Client: The target is an ArsR/SmtB family transcription factor from Fructobacillus: MDKVTRAELVQLFKILASEKRLAILDKLSNRAYTVNELGEELQIEQSVLSHQLRRLRDEQVVQIEKTGRQVHYMLKDEHLSDLLDSAMDHGKHVTRQPI

The starting antibody Fv, numbered sequentially along each chain, is: VH: DVQLQESGPSLVKPSQTLSLTCSVTGDSGTSEYWSWIRKFPGNRLEYMGYVWNDGSTAYNPSLKSRISITRDTSKNQYYLDLNSVTTEDTATYYCANSNGDYWGQGTLVTVSA VL: DIVLTQSPATLSVTPGNSVSLSCRASQSVSVFLHWYQQKSHESPRLLIKYATTLSSGIPSRFRGRGRGTRFRLSINSVETEDFGMYFCQQFYSEHHTFGGGTKLEIK

Predicted structure:
Amino acid sequence: MDKVTRAELVQLFKILASEKRLAILDKLSNRAYTVNELGEELQIEQSVLSHQLRRLRDEQVVQIEKTGRQVHYMLKDEHLSDLLDSAMDHGKHVTRQPI
Amino acid sequence: DVQLQESGPSLVKPSQTLSLTCSVTGDSGTSEYWSWIRKFPGNRLEYMGYVWNDGSTAYNPSLKSRISITRDTSKNQYYLDLNSVTTEDTATYYCANSNGDYWGQGTLVTVSA
Amino acid sequence: DIVLTQSPATLSVTPGNSVSLSCRASQSVSVFLHWYQQKSHESPRLLIKYATTLSSGIPSRFRGRGRGTRFRLSINSVETEDFGMYFCQQFYSEHHTFGGGTKLEIK
């Protein structure tokens, strides 16, 4: 793994290390959402949500697409979706350990 | 969950204005706009237009000269006015929320002399 | 206007078999396409939203796929309750449009 790729991966994992950002990304892994929909479904105040979405967009984790006057957020690409699905599956295995 | 119900006349004469009401009850959730859609004889659907929560509208270009969609937020109602109807406006009229999750039951409006 | 062309117009199937319905857009609508079912004397019922997401309460035998200009709705092991009309609808542009529909009927 070259040095540039390693630096990019470190940055990606730093962005993913947030409960709010993981909750947003979990929604976006299923479909595109408007800010209003995300705020309502996640119960996140709009100024906080806009800040988190700006972070995710600046880091190339999410993108936007306009539909008339609406703005939809979605994952940047399918590789991110696959990564998030795998990470969530691993997280479930850890929480399912026998008591 | 939200419930929608259309109300208005079932018979309208040519050249008159067709006026319908959609009554909204329950939790509108994340709905951002409210639509009127009609089904013609022969199972063809036409999206007529919609009104945003702020009152602004978007209309089907083929209807733009005849259509008006308005909202009364105090009554939780929105309205369709279609001017200068002809027999070609005979259809079942539906109201629906923005995501299309919830539809009224539909009301058949016949335009006949 | 964005024209949605659905094919075939009518699809006859024996219950238990699987089917695939087509919707083609005259220009890209990205993922901003819904699928509806409408049975006789009923209101349309949202099946698939955003091209691929199963709507709440819809059986998993329904599956949507596609992006851009080509979309498909699949029904695995068709049941007798599935017969009726199927419509695609785009909301990419400000002027929302429906496809002409596919009638799914018993063979």

Consultant: Every structure and every effect on binding here is a computational prediction, not a measurement.

Client: The first step is heavy p.Asn99Tyr/light p.Tyr50Trp. What happens?

Consultant: Heavy Asn99, in CDR-H3, grazes target Glu37. Light Tyr50, in CDR-L2, rests against target Arg31, Ala32 and His72, hydrogen-bonding to the histidine. The pair comes out far behind in the prediction, with no reliable binding pose. Tryptophan is bulkier and lacks tyrosine's hydroxyl, so it may fit poorly, though either mutation could be responsible.

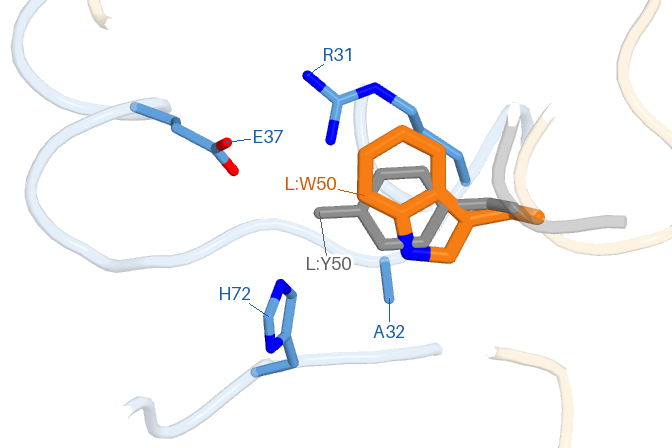
Light p.Tyr50Trp near target Arg31, Ala32, Glu37 and His72, with the old side chain gray, the new one orange and target residues blue. Only one of the repeated predictions is pictured each time, with dashes for its possible hydrogen bonds; the discussion ignores those that don't recur across predictions.

Client: What about heavy p.Glu32Asp/light p.Tyr50Gly?

Consultant: Heavy Glu32, in CDR-H1, hydrogen-bonds to target Gln70, and light Tyr50 covers the patch around target His72. This is computed to be strongly unfavorable, and the pose is again uncertain. Glycine removes the whole ring, while the shorter aspartate may not reach Gln70.

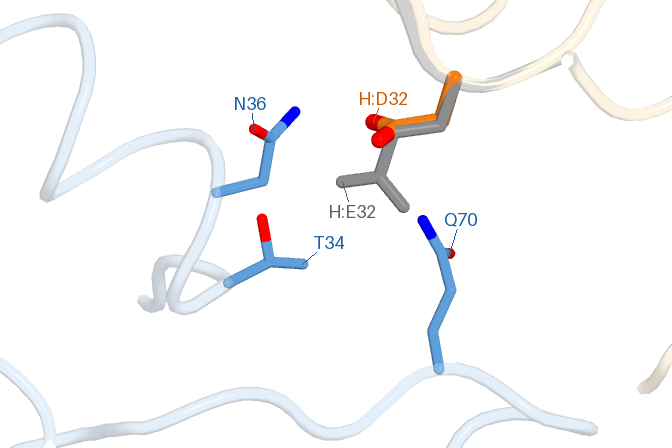
Heavy p.Glu32Asp, laid onto the earlier pose, with target Thr34, Asn36 and Gln70.

Client: And heavy p.Asp54Tyr/light p.Tyr92Val?

Consultant: Heavy Asp54, in CDR-H2, forms a salt bridge with target Arg69. Light Tyr92, in CDR-L3, skims target Glu65 through Gly68. In the prediction, the variant falls far behind. Tyr54 finds no stable partner, Val92 only brushes the target, and heavy Glu32 loses its bond to Gln70. Removing the negative charge beside Arg69 is a plausible cause.

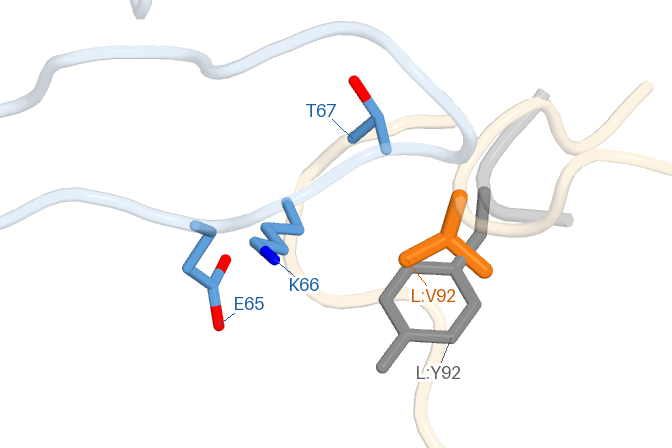
Light p.Tyr92Val with target Glu65, Lys66 and Thr67.

Client: How does heavy p.Asp54Thr/light p.Phe32Gly fare?

Consultant: Heavy Asp54 pairs with target Arg69, while light Phe32, in CDR-L1, lies across target Glu65, Thr67, His72 and Met74. The computed effect is very unfavorable, and no dependable pose emerges. Losing both a salt bridge and a ring that covers the target's strands probably leaves too little to hold on with.

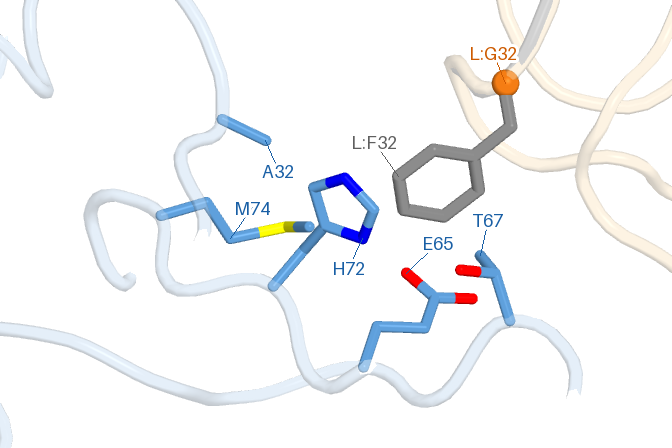
Light p.Phe32Gly, laid onto the earlier pose, with target Ala32, Glu65, Thr67, His72 and Met74.

Client: Take heavy p.Thr30Arg/p.Ser56Tyr.

Consultant: Heavy Thr30, in CDR-H1, sits against Glu37 and Glu40 on a target helix. Heavy Ser56, in CDR-H2, hydrogen-bonds to target Arg69. This pair comes out ahead in the prediction and becomes the current lead. Arg30 forms a salt bridge with Glu40, and Tyr56 lies against Arg69. A positive charge suits that acidic helix, and aromatic rings pair well with arginine, so either could supply the gain.

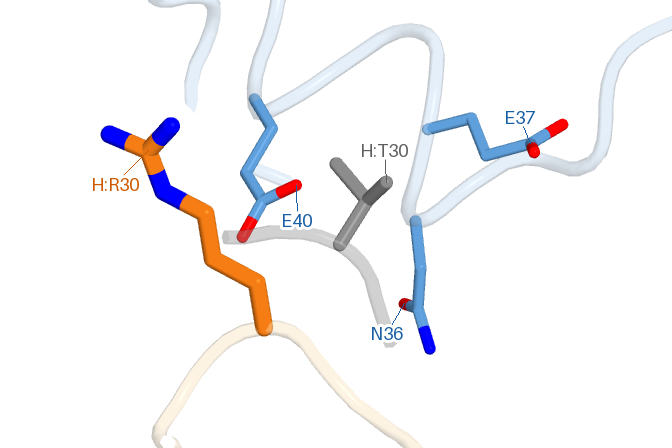
Heavy p.Thr30Arg with target Asn36, Glu37 and Glu40.

Client: From there, heavy p.Tyr56Phe/light p.Tyr50Met?

Consultant: Heavy Tyr56 leans on target Arg69, and light Tyr50 on target Arg31, Ala32 and His72. The step is computed to be strongly unfavorable. Phe56 keeps its contact with Arg69, but Met50 reaches only Arg31 and Ala32. The lost packing and hydrogen bond at His72 look like the larger cost.

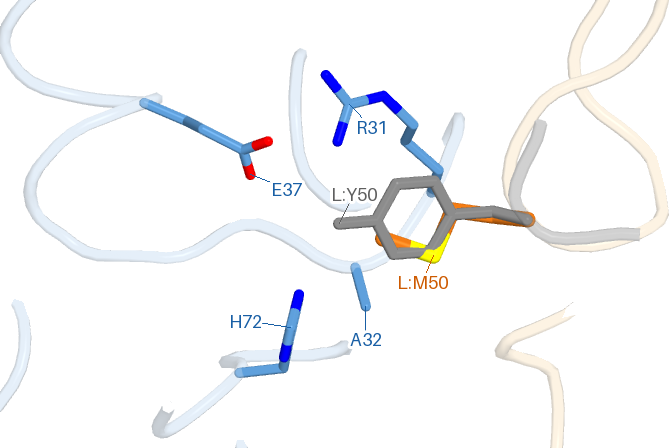
Light p.Tyr50Met with target Arg31, Ala32, Glu37 and His72.

Client: What of heavy p.Asp54Thr/light p.Tyr50Glu?

Consultant: These replace the salt-bridge partner of target Arg69 and the ring beside target Arg31 and His72. The prediction puts the variant far behind the current lead, without a trustworthy pose. Glutamate could in principle pair with Arg31, but it lacks tyrosine's broad face, and threonine cannot balance Arg69's charge.

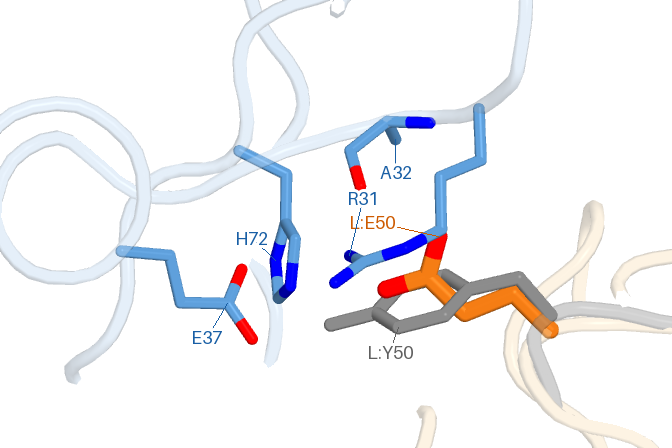
Light p.Tyr50Glu, laid onto the earlier pose, with target Arg31, Ala32, Glu37 and His72.

Client: And light p.Thr53Ala alone?

Consultant: Light Thr53, in CDR-L2, touches target Arg31. The mutation is computed to be favorable and joins the current lead. Ala53 keeps that contact, and light Glu94, in CDR-L3, now settles against target Gly68. A smaller side chain may let the light chain seat better, though the contacts do not establish that.

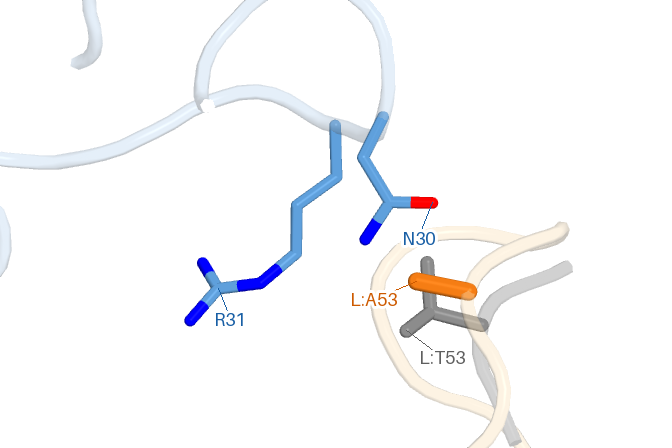
Light p.Thr53Ala with target Asn30 and Arg31.

Client: What does heavy p.Asn99Tyr do by itself?

Consultant: Heavy Asn99 has only a glancing contact with target Glu37. The variant comes out about level in the prediction and is not kept. Tyr99 hydrogen-bonds to target Thr34 and presses on Glu37, and heavy Arg30 gains a salt bridge to Glu37, yet these bring no clear benefit. Its tolerance here suggests that light Trp50 was the problem in the first step.

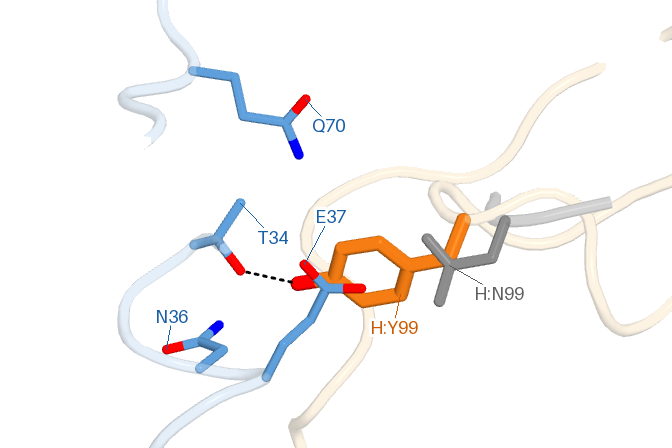
Heavy p.Asn99Tyr with target Thr34, Asn36, Glu37 and Gln70.

Client: How about heavy p.Glu32Gly/light p.Tyr92Lys?

Consultant: In the current lead, heavy Glu32 hydrogen-bonds to target Asn36 and Gln70, and light Tyr92 brushes target Glu65, Thr67 and Gly68. The prediction puts this pair ahead, so both are carried forward. Lys92 forms a salt bridge with Glu65 and a hydrogen bond to the backbone of target Lys66. Gly32 makes no lasting contact, but heavy Ser31 now meets Asn36. The lysine's reach and charge may help, though the glycine could contribute too. Glu32's bonds appear dispensable.

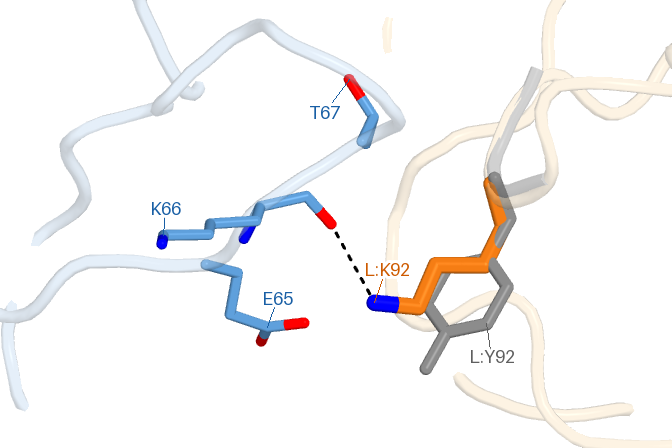
Light p.Tyr92Lys with target Glu65, Lys66 and Thr67.

Client: What happens with heavy p.Asn99Tyr/light p.Lys49Val?

Consultant: Heavy Asn99 grazes target Glu37, and light Lys49, a framework residue, holds its positive charge close to target Arg31. The computed effect is roughly neutral, so the current lead stands. Tyr99 now lies against Arg31 and hydrogen-bonds to it, Val49 hardly reaches it, and heavy Ser31 leaves target Asn36. Gains and losses may cancel.

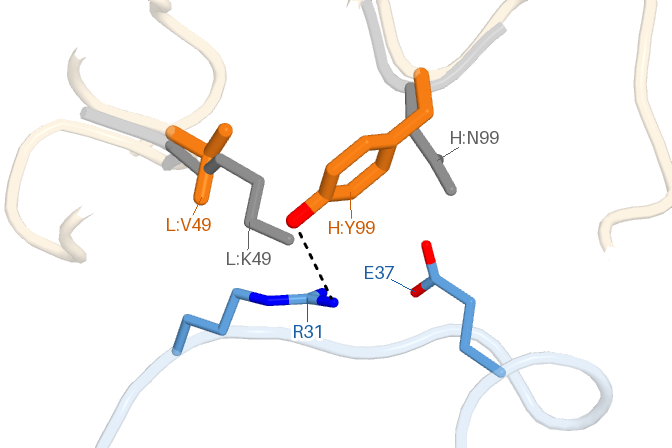
Heavy p.Asn99Tyr/light p.Lys49Val with target Arg31 and Glu37.

Client: And heavy p.Asp54Trp/p.Tyr56Glu?

Consultant: Both old residues engage target Arg69, Asp54 by charge and Tyr56 by packing. The variant comes out far behind in the prediction. Heavy Glu56 and light Glu94 form salt bridges with Arg69, but Trp54 finds no steady contact, heavy Trp52 loses its hold on that arginine, and light Lys92 loses its bridge to target Glu65. The placement of acid and ring around Arg69 seems to matter beyond their mere presence.

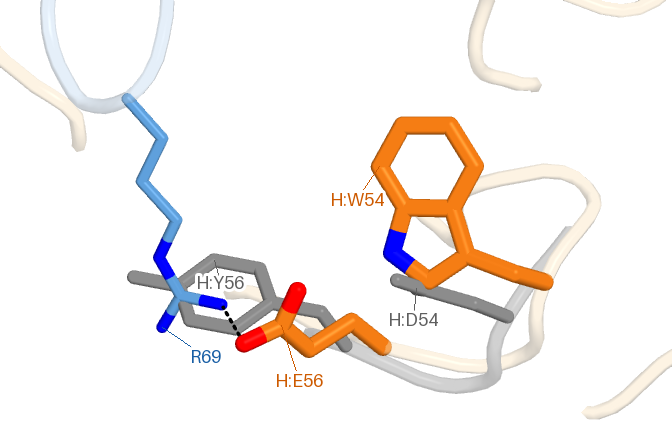
Heavy p.Asp54Trp/p.Tyr56Glu with target Arg69.

Client: Consider heavy p.Tyr56Gln/light p.Phe32Ile.

Consultant: Heavy Tyr56 flanks target Arg69, and light Phe32 spans target Glu65, Thr67 and His72. Replacing them is computed to be very unfavorable. Gln56 hydrogen-bonds to Arg69, while Ile32 retains only His72. Light Ser30 and Lys92 lose their hydrogen bonds to Glu65 and the target Lys66 backbone, respectively. A branched side chain probably covers the strands less well than a flat ring, though losing Tyr56 may also hurt.

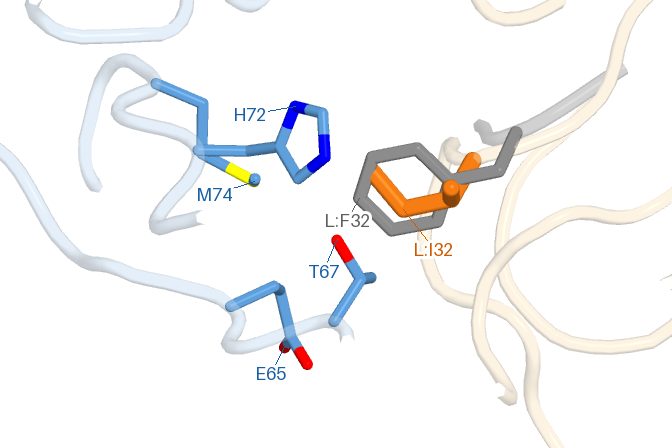
Light p.Phe32Ile with target Glu65, Thr67, His72 and Met74.

Client: What about light p.Lys49Val alone?

Consultant: Light Lys49 sits near the like charge of target Arg31. The prediction comes out about even, and the mutation is left out. Val49 only skims Arg31, and light Lys92 loses its salt bridge to target Glu65. Any repulsion may be mild, or its relief may be offset by that loss.

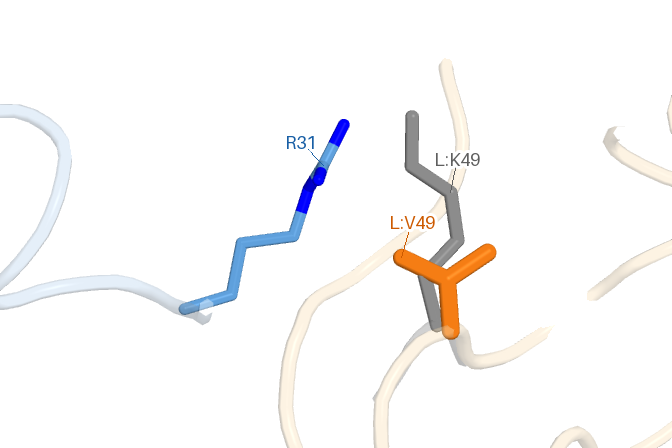
Light p.Lys49Val with target Arg31.

Client: And light p.Ser30His/p.Phe32His?

Consultant: Light Ser30, in CDR-L1, hydrogen-bonds to target Glu65, beside Phe32 on target Glu65, Thr67 and His72. This step lands far behind in the prediction, with no credible pose. Histidine may crowd the serine's place, and it is a smaller, more polar substitute for phenylalanine.

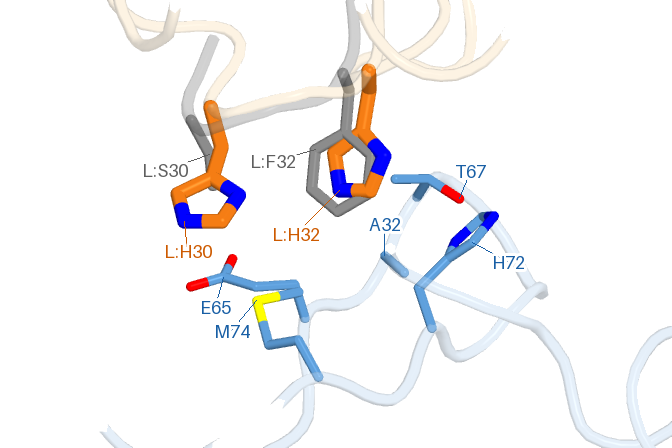
Light p.Ser30His/p.Phe32His with target Ala32, Glu65, Thr67, His72 and Met74.

Client: Which design is best overall?

Consultant: The one carrying heavy p.Thr30Arg/p.Glu32Gly/p.Ser56Tyr and light p.Thr53Ala/p.Tyr92Lys. It comes out far ahead of the start in the prediction, with a confidently modelled interface: VH: DVQLQESGPSLVKPSQTLSLTCSVTGDSGRSGYWSWIRKFPGNRLEYMGYVWNDGYTAYNPSLKSRISITRDTSKNQYYLDLNSVTTEDTATYYCANSNGDYWGQGTLVTVSA VL: DIVLTQSPATLSVTPGNSVSLSCRASQSVSVFLHWYQQKSHESPRLLIKYATALSSGIPSRFRGRGRGTRFRLSINSVETEDFGMYFCQQFKSEHHTFGGGTKLEIK

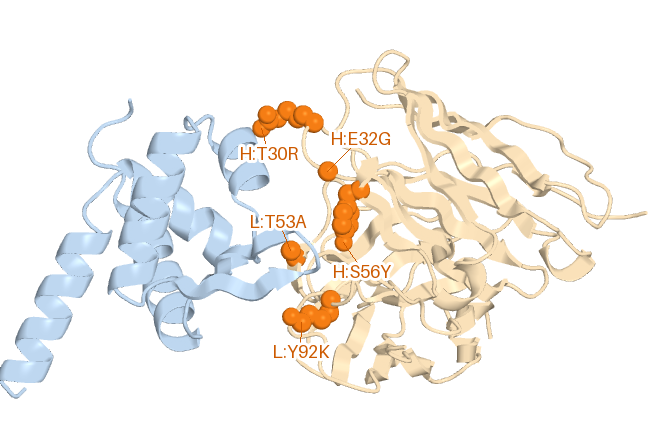
The final complex, with the target pale blue, the binder pale orange and side chains that differ from the start as orange spheres.

Client: What does this target want from a binder?

Consultant: The predictions favor surrounding target Arg69 with an acid at heavy 54 and aromatic rings at heavy 52 and 56. On the light chain, they favor Tyr50 against target Arg31, Ala32 and His72, and Phe32 across target Glu65, Thr67 and His72. Target Glu65 suits a small hydrogen-bonding residue at light 30 and a lysine at light 92, while alanine is preferred to threonine at light 53.

Heavy Arg30 arrives in a favorable pair, but its salt bridge is absent from the final model, so its role is uncertain. Tyrosine at heavy 99 and valine at light 49 offer no clear predicted gain. Above all, the predictions argue against replacing heavy Asp54, light Tyr50 or light Phe32: every step that does so falls far behind, although each also carries a second mutation.